Scientist: The target is GajA/Old nuclease/RecF-like AAA domain-containing protein, an endonuclease from Cyanophyceae, possibly shown as one domain only.
Target sequence: MEKIEIKEFAGIKDITIEVKQINILIGPQASGKSIIAKLLYYFKNFIFEIMDAAEELKSVRDLNKEYQQKFKDYFPPSSWGNRNFSIRYYLNLDSIEISRKKPRLKLKHLT
Starting nanobody: QVQLVESGGGLVQPGRSLRLSCAASGYATTGFYTAWYRQAPGKQRELVASIRSSGRTNYADSVKGRFTISRDNGKNTVYLQMNSLKPEDTAVYYCNVPYGGYWGQGTQVTVSS

The predicted pose of the binder on its target:
Amino acid sequence: MEKIEIKEFAGIKDITIEVKQINILIGPQASGKSIIAKLLYYFKNFIFEIMDAAEELKSVRDLNKEYQQKFKDYFPPSSWGNRNFSIRYYLNLDSIEISRKKPRLKLKHLT
Amino acid sequence: QVQLVESGGGLVQPGRSLRLSCAASGYATTGFYTAWYRQAPGKQRELVASIRSSGRTNYADSVKGRFTISRDNGKNTVYLQMNSLKPEDTAVYYCNVPYGGYWGQGTQVTVSS
Repeated sequence: MEKIEIKEFAGIKDITIEVKQINILIGPQASGKSIIAKLLYYFKNFIFEIMDAAEELKSVRDLNKEYQQKFKDYFPPSSWGNRNFSIRYYLNLDSIEISRKKPRLKLKHLT
Repeated sequence: QVQLVESGGGLVQPGRSLRLSCAASGYATTGFYTAWYRQAPGKQRELVASIRSSGRTNYADSVKGRFTISRDNGKNTVYLQMNSLKPEDTAVYYCNVPYGGYWGQGTQVTVSS
């Protein structure tokens, strides 16, 4: 099971999308699909690196801080919109949430 | 559209060096996990080197000590420096990013006398 929930981010009010392998292979476009594709790319890379770090017995805390900064780099704050937001990505039993309750950005991995 | 463009391949003698470049555009970025693969005729594509978002690198045993992967975040580009090239390194080299990346055309590296 793979899905993404987006609330109040980058012009998206509230959407839930089931992610299928075919949708990813079609590729992104400069549109709403581009934002969703960028979010999926961000979360999938985070999960990949979390799993890699756990196998090497390395700290996930530094990875979390790094990915909070990468979110700001990949999605400039000027593009977020004016509201607090939440984005949650689900992959099987794992989920990752990035949220802003002004002025804070918070990234959580839940199993 | 997302593109990864490989360049820098060529024909070289054994023992010489080449530097490959992987430039990403669109939503793809080389700031996350990026990897180089190679495929020789009739063989499966194999991982050669990878670089993580942290900058940590990993290499296939066959290239350790000879190849170096590196990143230039300002240019959204990842490099593969290939030293002490051997005929066994002859292949088409591809760069790729996990999840949502696309395979480019690759760049041919030929090592022969």
Every structure and binding effect discussed here is a computed prediction, not a measurement. Numbering runs sequentially along each chain. The first candidate carries p.Thr29Ser in CDR1 and p.Tyr99His in CDR3. Thr29 makes a backbone hydrogen bond to the target's Tyr41 and packs on its Tyr74, while Tyr99 packs on its Lys44. What happens?

Colleague: The pair is predicted to stabilize the complex, so both mutations are carried forward. Ser29 and His99 keep the old contacts, while the binder's Val2 now reaches the target's Tyr41 and its Tyr33 reaches Glu49. These small gains may help, but the contacts don't show which mutation matters.

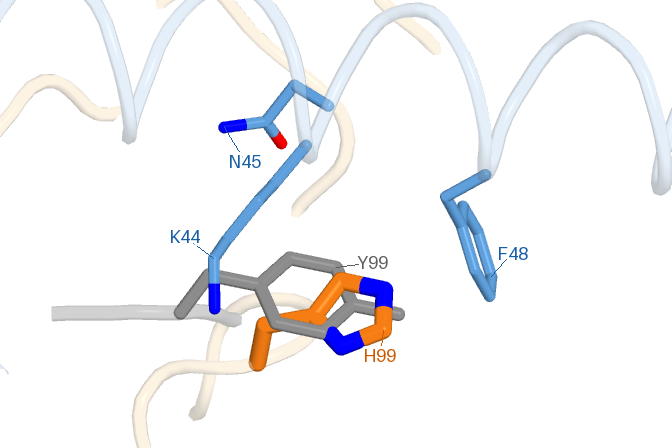
Close-up of p.Tyr99His, with the old side chain in gray, the new one in orange and the target's Lys44, Asn45 and Phe48 in blue. Each close-up shows one of several predicted models, with close polar atoms joined by dashes; the text goes by what most predictions agree on, which may be fewer bonds.

Scientist: Next, p.Tyr27Ile in CDR1 with p.Arg52Leu and p.Arg56Leu in CDR2. Tyr27 lies against the target's Ile26, Ala37 and Lys38, with a backbone hydrogen bond to Tyr74. Arg52 forms salt bridges with the target's Asp52 and Glu56. Arg56 also pairs with Glu56, though it sits near Lys58.

Colleague: Predicted affinity falls sharply, and the best design so far stays as it was. The model finds no reliable placement for the new side chains. Leucine cannot replace arginine's charge beside acidic residues, which probably contributes, but the three mutations can't be separated.

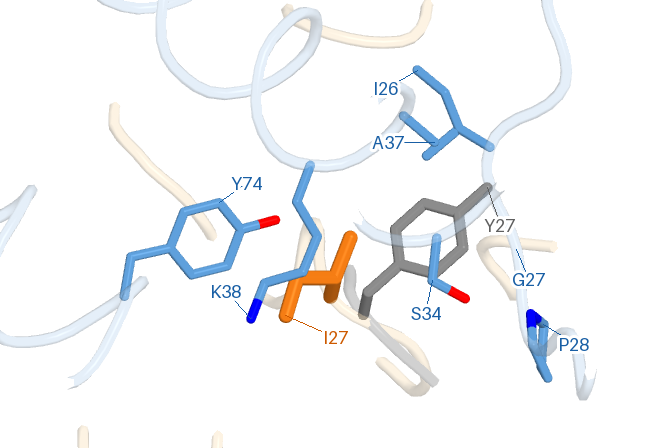
Close-up of p.Tyr27Ile, laid onto the earlier design's pose, near the target's Ala37, Lys38 and Tyr74.

Scientist: What about p.Ser53Lys in CDR2 with p.Pro98Thr in CDR3? Ser53 hydrogen-bonds to the target's Glu49 and Glu66, through its backbone as well for Glu49, and rests on Tyr67. Pro98 packs on the target's Phe48.

Colleague: This candidate is predicted to destabilize the complex strongly, and neither mutation is kept. Its interface can't be placed with confidence. Lysine's charge could suit the glutamates, so its extra length may be the difficulty at 53, but p.Pro98Thr could share the blame.

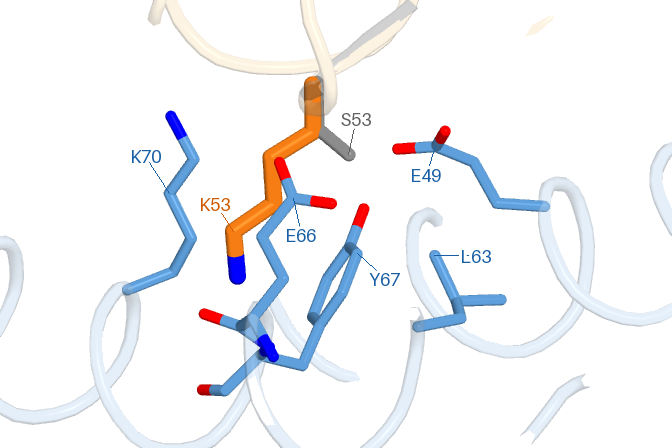
Close-up of p.Ser53Lys, laid onto the earlier design's pose, near the target's Glu49, Glu66, Tyr67 and Lys70.

Scientist: Now Pro98 changes alone, to leucine: p.Pro98Leu. The proline still packs on the target's Phe48.

Colleague: Predicted affinity rises, and Leu98 joins the best design so far. The pose shifts, and Leu98 packs on the target's Tyr41 and Lys44 instead. The binder's Tyr27 also gains Tyr41, although Val2 loses it and Tyr33 gives up Phe48 and Glu49. A likely reason is that leucine offers a larger greasy surface to Tyr41.

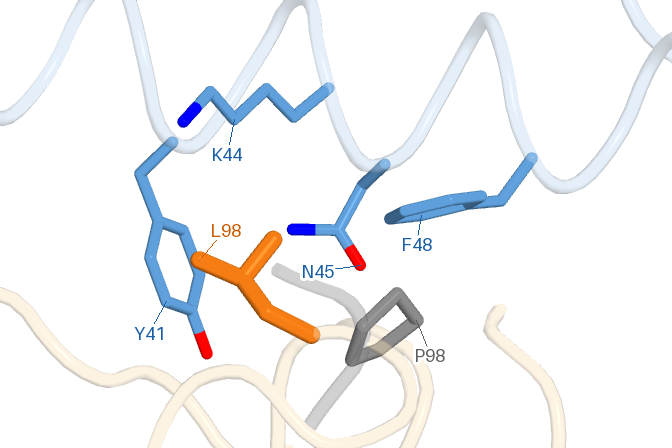
Close-up of p.Pro98Leu, near the target's Tyr41, Lys44, Asn45 and Phe48.

Scientist: Then p.Phe32Ala in CDR1. Phe32 sits among the target's Tyr41, Tyr42, Asn45, Tyr67, Lys70 and Tyr74.

Colleague: The loss is large: the mutation is predicted to destabilize the complex, so Phe32 stays. No dependable pose emerges. Alanine is too small to fill the space of an aromatic ring, which probably leaves this tyrosine-rich patch poorly covered.

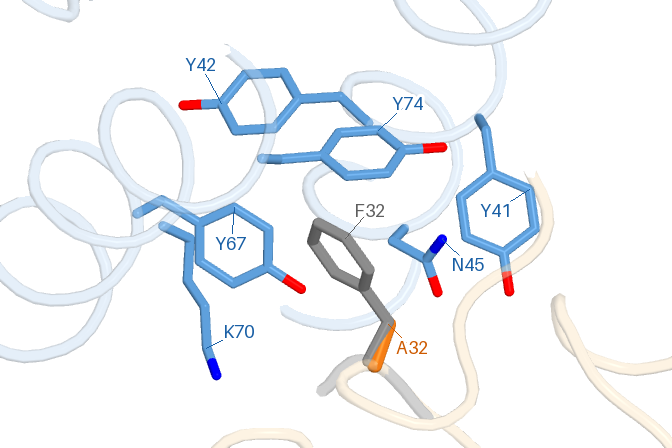
Close-up of p.Phe32Ala, laid onto the earlier design's pose, near the target's Tyr41, Tyr42, Asn45, Tyr67, Lys70 and Tyr74.

Scientist: How about p.Tyr33Arg, also in CDR1? In the shifted pose, Tyr33 only grazes the target's Asn45.

Colleague: Predicted affinity is essentially unchanged, and the mutation isn't carried forward. Arg33 brushes Asn45 and Asp52. Elsewhere, His99 gains a hydrogen bond to the target's Asp52, but Arg52 loses its salt bridge there and Ser29 its backbone hydrogen bond to Tyr41. These changes may roughly cancel.

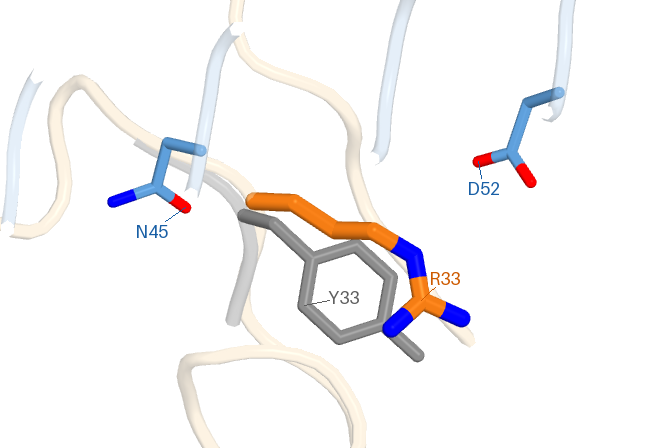
Close-up of p.Tyr33Arg, near the target's Asn45 and Asp52.

Scientist: The next candidate combines p.Tyr27Arg with p.Val97Met in CDR3. Tyr27 packs on the target's Ala37, Lys38 and Tyr41 and keeps its backbone hydrogen bond to Tyr74. Val97 packs on Tyr41.

Colleague: It is predicted to destabilize the complex by a wide margin, and both mutations are dropped. Arg27 keeps everything except Tyr41, which Met97 now scarcely meets, though the binder's Tyr102 moves onto it. Losing the aromatic ring at 27 may weaken the greasy contact, but the effect can't be assigned to one mutation.

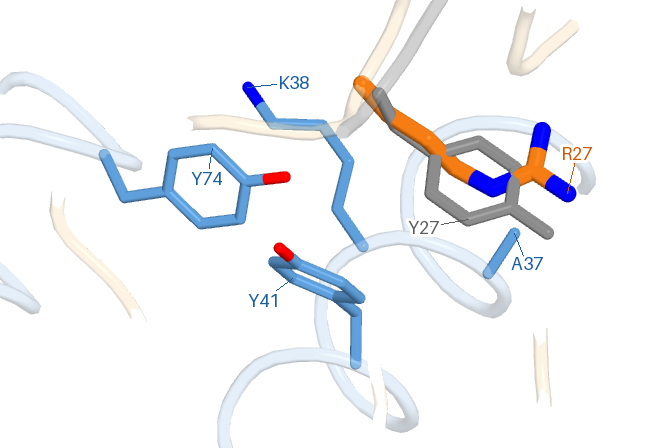
Close-up of p.Tyr27Arg, near the target's Ala37, Lys38, Tyr41 and Tyr74.

Scientist: Consider p.Tyr27Asn with p.Phe32Tyr. Tyr27 has the contacts just described, and Phe32 is still surrounded by the target's tyrosines, Asn45 and Lys70.

Colleague: Predicted affinity drops heavily, leaving the best design so far unchanged. Neither new residue has a trustworthy placement. Asparagine is smaller and more polar than tyrosine, a plausible cause, while the added hydroxyl at 32 may also be unwelcome. The pair leaves that open.

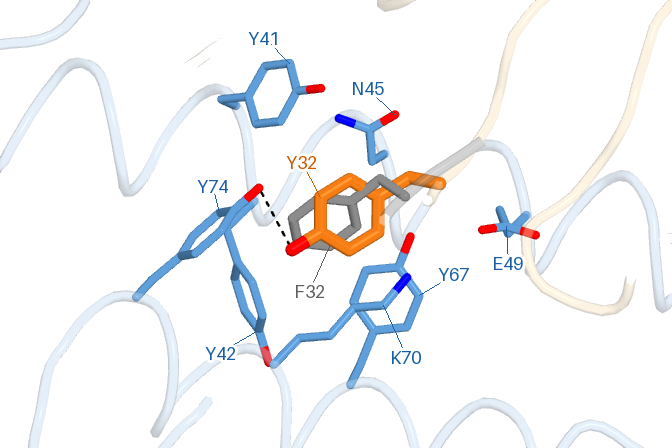
Close-up of p.Phe32Tyr, near the target's Tyr41, Tyr42, Asn45, Glu49, Tyr67, Lys70 and Tyr74.

Scientist: And p.Ser53Asn together with p.Leu98Lys? Ser53 hydrogen-bonds to the target's Glu49 and Glu66 and touches Tyr67; Leu98 packs on Tyr41 and Lys44.

Colleague: The complex is predicted to be much less stable, so Ser53 and Leu98 remain. The model can't settle the new contacts. Lysine at 98 would bring positive charge towards the target's Lys44, a probable penalty, though the asparagine may contribute too.

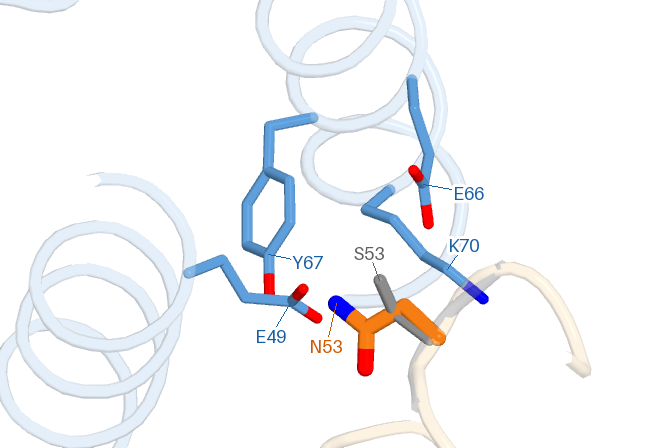
Close-up of p.Ser53Asn, laid onto the earlier design's pose, near the target's Glu49, Glu66, Tyr67 and Lys70.

Scientist: Position 53 also gets a mutation of its own, p.Ser53Tyr, replacing the same serine contacts.

Colleague: Predicted affinity falls, plainly but less drastically than with p.Phe32Ala. The serine is retained. Tyr53 packs on the target's Glu66, Tyr67 and Lys70, but the hydrogen bonds to Glu49 and Glu66 disappear, as does Ser54's backbone hydrogen bond to Glu66. The added packing probably doesn't repay that lost polar bonding.

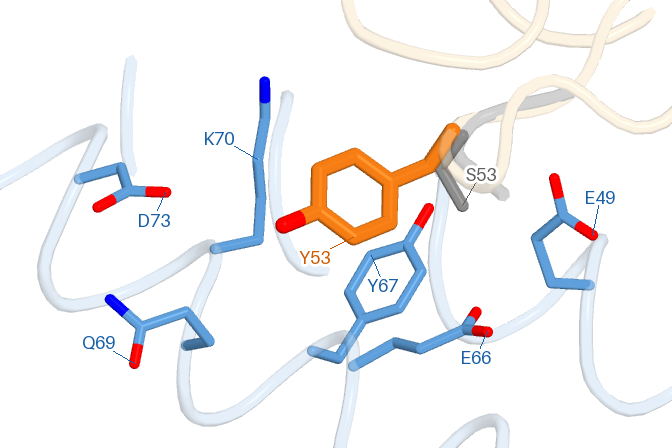
Close-up of p.Ser53Tyr, near the target's Glu49, Glu66, Tyr67, Gln69, Lys70 and Asp73.

Scientist: With p.Ser53Arg, a positive charge replaces that small serine beside the target's Glu49 and Glu66.

Colleague: Arg53 does form salt bridges with both glutamates, yet the mutation is predicted to destabilize the complex severely and isn't kept. The pose shifts: Phe32 loses the target's Tyr41 and Tyr42, and Gly31 loses its backbone hydrogen bond to Lys70. The larger side chain probably gains charge pairing at the expense of the CDR1 contacts.

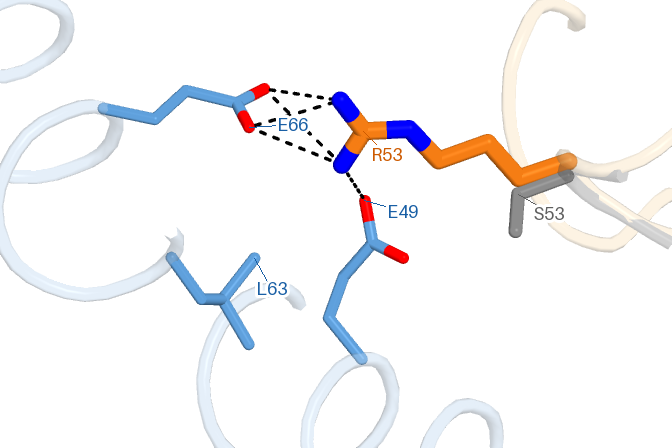
Close-up of p.Ser53Arg, with the old binder laid onto the new pose, near the target's Glu49, Leu63 and Glu66.

Scientist: Next come p.Tyr33Lys, p.Arg52Ser and p.His99Tyr. Tyr33 grazes the target's Asn45, Arg52 has salt bridges with Asp52 and Glu56, and His99 packs on Phe48.

Colleague: Predicted affinity falls far, and none of the three is adopted. Lys33 packs on the target's Glu49 and forms a salt bridge with Asp52, while Tyr99 stays on Phe48. Ser52, however, just skims Glu49. Losing arginine's charge at 52 is a likely factor, but the combination doesn't prove it.

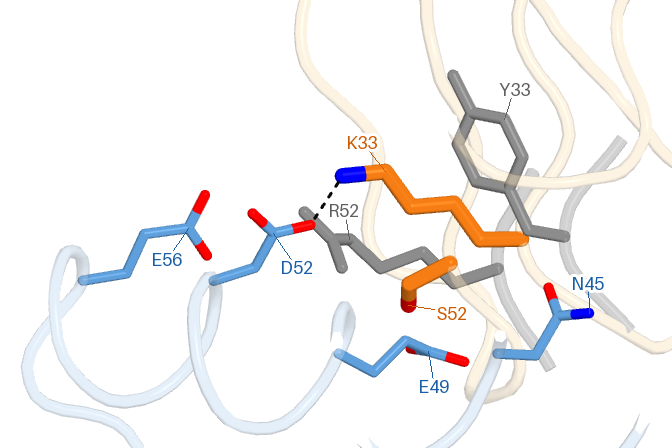
Close-up of p.Arg52Ser and p.Tyr33Lys, near the target's Asn45, Glu49, Asp52 and Glu56.

Scientist: Another triple: p.Phe32Ile, p.Ser53Tyr and p.Leu98Tyr. It alters Phe32 in the tyrosine-rich patch, Ser53 by the glutamates, and Leu98 on the target's Tyr41 and Lys44.

Colleague: A large destabilization is predicted, and the best design so far stands. No interface is placed reliably. p.Ser53Tyr is already unfavorable alone, and isoleucine lacks phenylalanine's aromatic ring, so both may contribute; the share due to Tyr98 is unknown.

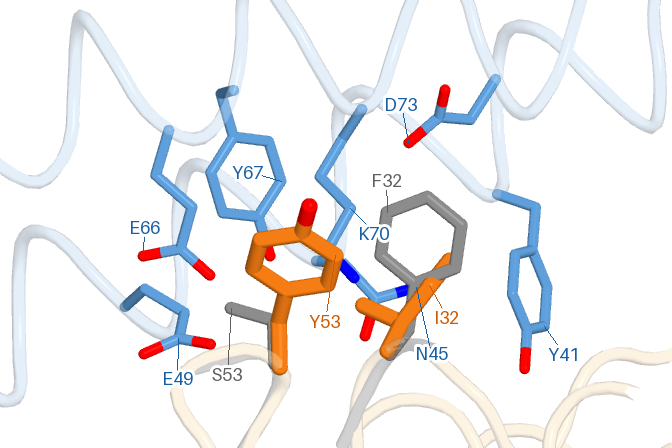
Close-up of p.Phe32Ile and p.Ser53Tyr, laid onto the earlier design's pose, near the target's Tyr41, Asn45, Glu49, Glu66, Tyr67, Lys70 and Asp73.

Scientist: Does p.Tyr27Asp with p.Ser29Lys fare differently? Tyr27 packs on the target's Ala37, Lys38 and Tyr41, and Ser29 packs on Tyr74. Their backbones hydrogen-bond to Tyr74 and Tyr41, respectively.

Colleague: The candidate is predicted to bind far more weakly, so neither mutation goes forward. Asp27 gains a hydrogen bond to the target's Ser34 and stays by Lys38, but loses Ala37 and Tyr41. Lys29 keeps Ser29's contacts. The missing aromatic surface at 27 probably costs more than the new polar contact returns, though Lys29 can't be cleared.

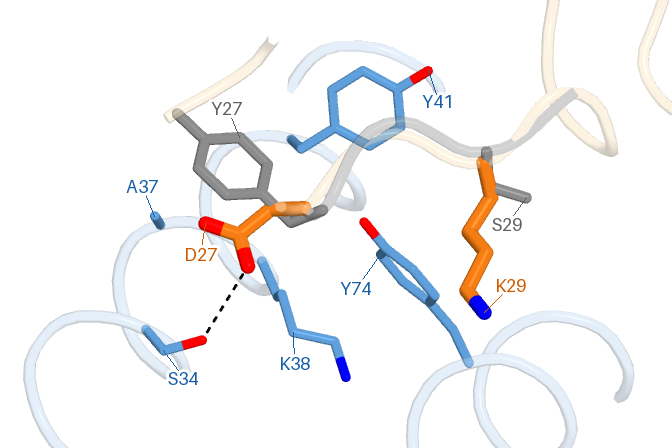
Close-up of p.Tyr27Asp and p.Ser29Lys, near the target's Ser34, Ala37, Lys38, Tyr41 and Tyr74.

Scientist: A single mutation now, p.Arg52Lys, at the residue pairing with the target's Asp52 and Glu56.

Colleague: Predicted stability hardly moves, and Arg52 stays in place. Lys52 keeps the salt bridge with Asp52 but not the one with Glu56. Preserving the positive charge probably preserves most of the benefit.

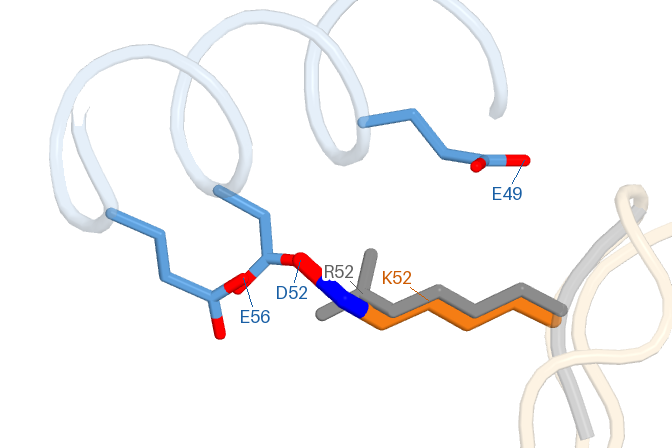
Close-up of p.Arg52Lys, near the target's Glu49, Asp52 and Glu56.

Scientist: Three CDR1 mutations follow: p.Ala28Val, p.Gly31Ser and p.Tyr33Arg. Ala28 packs on the target's Tyr41, Gly31 makes a backbone hydrogen bond to Lys70, and Tyr33 grazes Asn45.

Colleague: Together they are predicted to stabilize the complex, and all three enter the best design so far. Val28 still packs on Tyr41. Ser31 keeps the backbone bond and adds a side-chain hydrogen bond to Lys70, as does Ser53. Against that, Ser29 loses its backbone bond to Tyr41 and Arg52 its salt bridge with Asp52. The added polar bonding at Lys70 may help; p.Tyr33Arg was neutral alone in the earlier background.

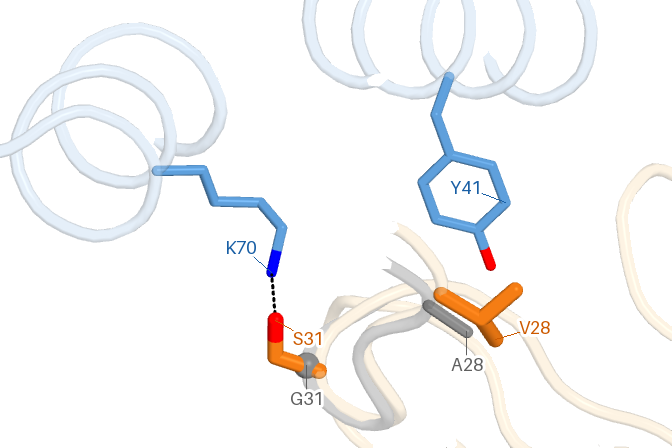
Close-up of p.Gly31Ser and p.Ala28Val, near the target's Tyr41 and Lys70.

Scientist: On that design, what do p.Gly26Leu, p.Ser53Tyr and p.Leu98Tyr do? Gly26 has no steady target contact, Ser53 hydrogen-bonds to the target's Glu66 and Lys70, and Leu98 packs on Tyr41 and Lys44.

Colleague: Predicted affinity collapses, and all three are rejected. The model offers no firm placement. Replacing Ser53 probably sacrifices useful polar contacts again, but Leu26 and Tyr98 may also do harm.

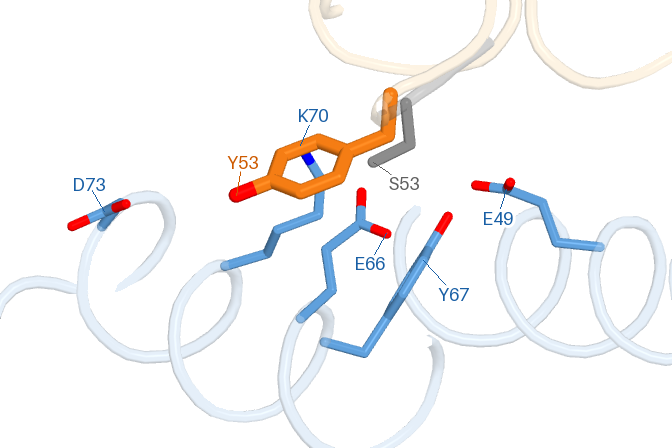
Close-up of p.Ser53Tyr, laid onto the earlier design's pose, near the target's Glu49, Glu66, Tyr67, Lys70 and Asp73.

Scientist: So which design finishes best, and what does it contain?

Colleague: It is the one with p.Ala28Val, p.Thr29Ser, p.Gly31Ser, p.Tyr33Arg, p.Pro98Leu and p.Tyr99His. Its predicted affinity is far above the starting design's, with moderate confidence in the modelled interface.
Final nanobody: QVQLVESGGGLVQPGRSLRLSCAASGYVSTSFRTAWYRQAPGKQRELVASIRSSGRTNYADSVKGRFTISRDNGKNTVYLQMNSLKPEDTAVYYCNVLHGGYWGQGTQVTVSS

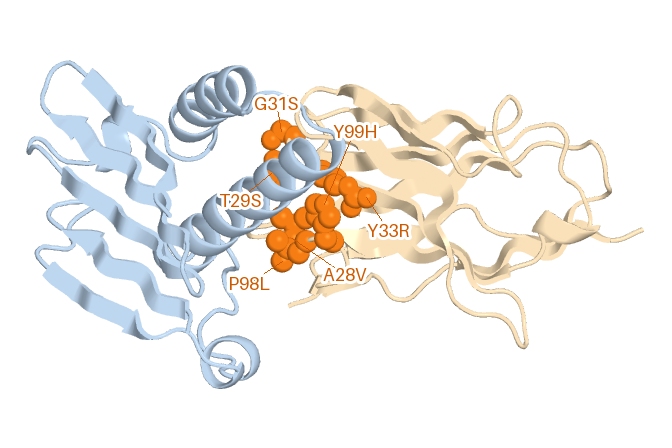
The whole final complex, with the target in pale blue, the binder in pale orange and the side chains that differ from the start as orange spheres.

Scientist: What, then, does this target want from a binder?

Colleague: The predictions favor an aromatic, greasy CDR1 against the target's helices. Phe32 is the clearest anchor: alanine alone is very costly, and no candidate with another residue there does well. Tyr27 also looks worth keeping, since every candidate replacing it fares much worse, though always alongside other mutations.

In CDR2, keep position 53 small and polar. Tyrosine and arginine both hurt on their own, even when they make new contacts. At 52, a positive charge suits the target's acidic Asp52 and Glu56; lysine serves about as well as arginine, while candidates with leucine or serine do badly in combinations. Arg56 probably helps through Glu56, but it is never tested alone.

In CDR3, leucine at 98 is favored over proline, giving Tyr41 and Lys44 a greasy partner. Lysine or tyrosine there appears only in poor combinations, so caution is sensible rather than certainty. Position 33 is tolerant, with arginine matching tyrosine. Serine at 31 looks promising beside Lys70, but its own effect remains unproven. Above all, a new salt bridge or more packing isn't enough if it costs the contacts already holding the interface together.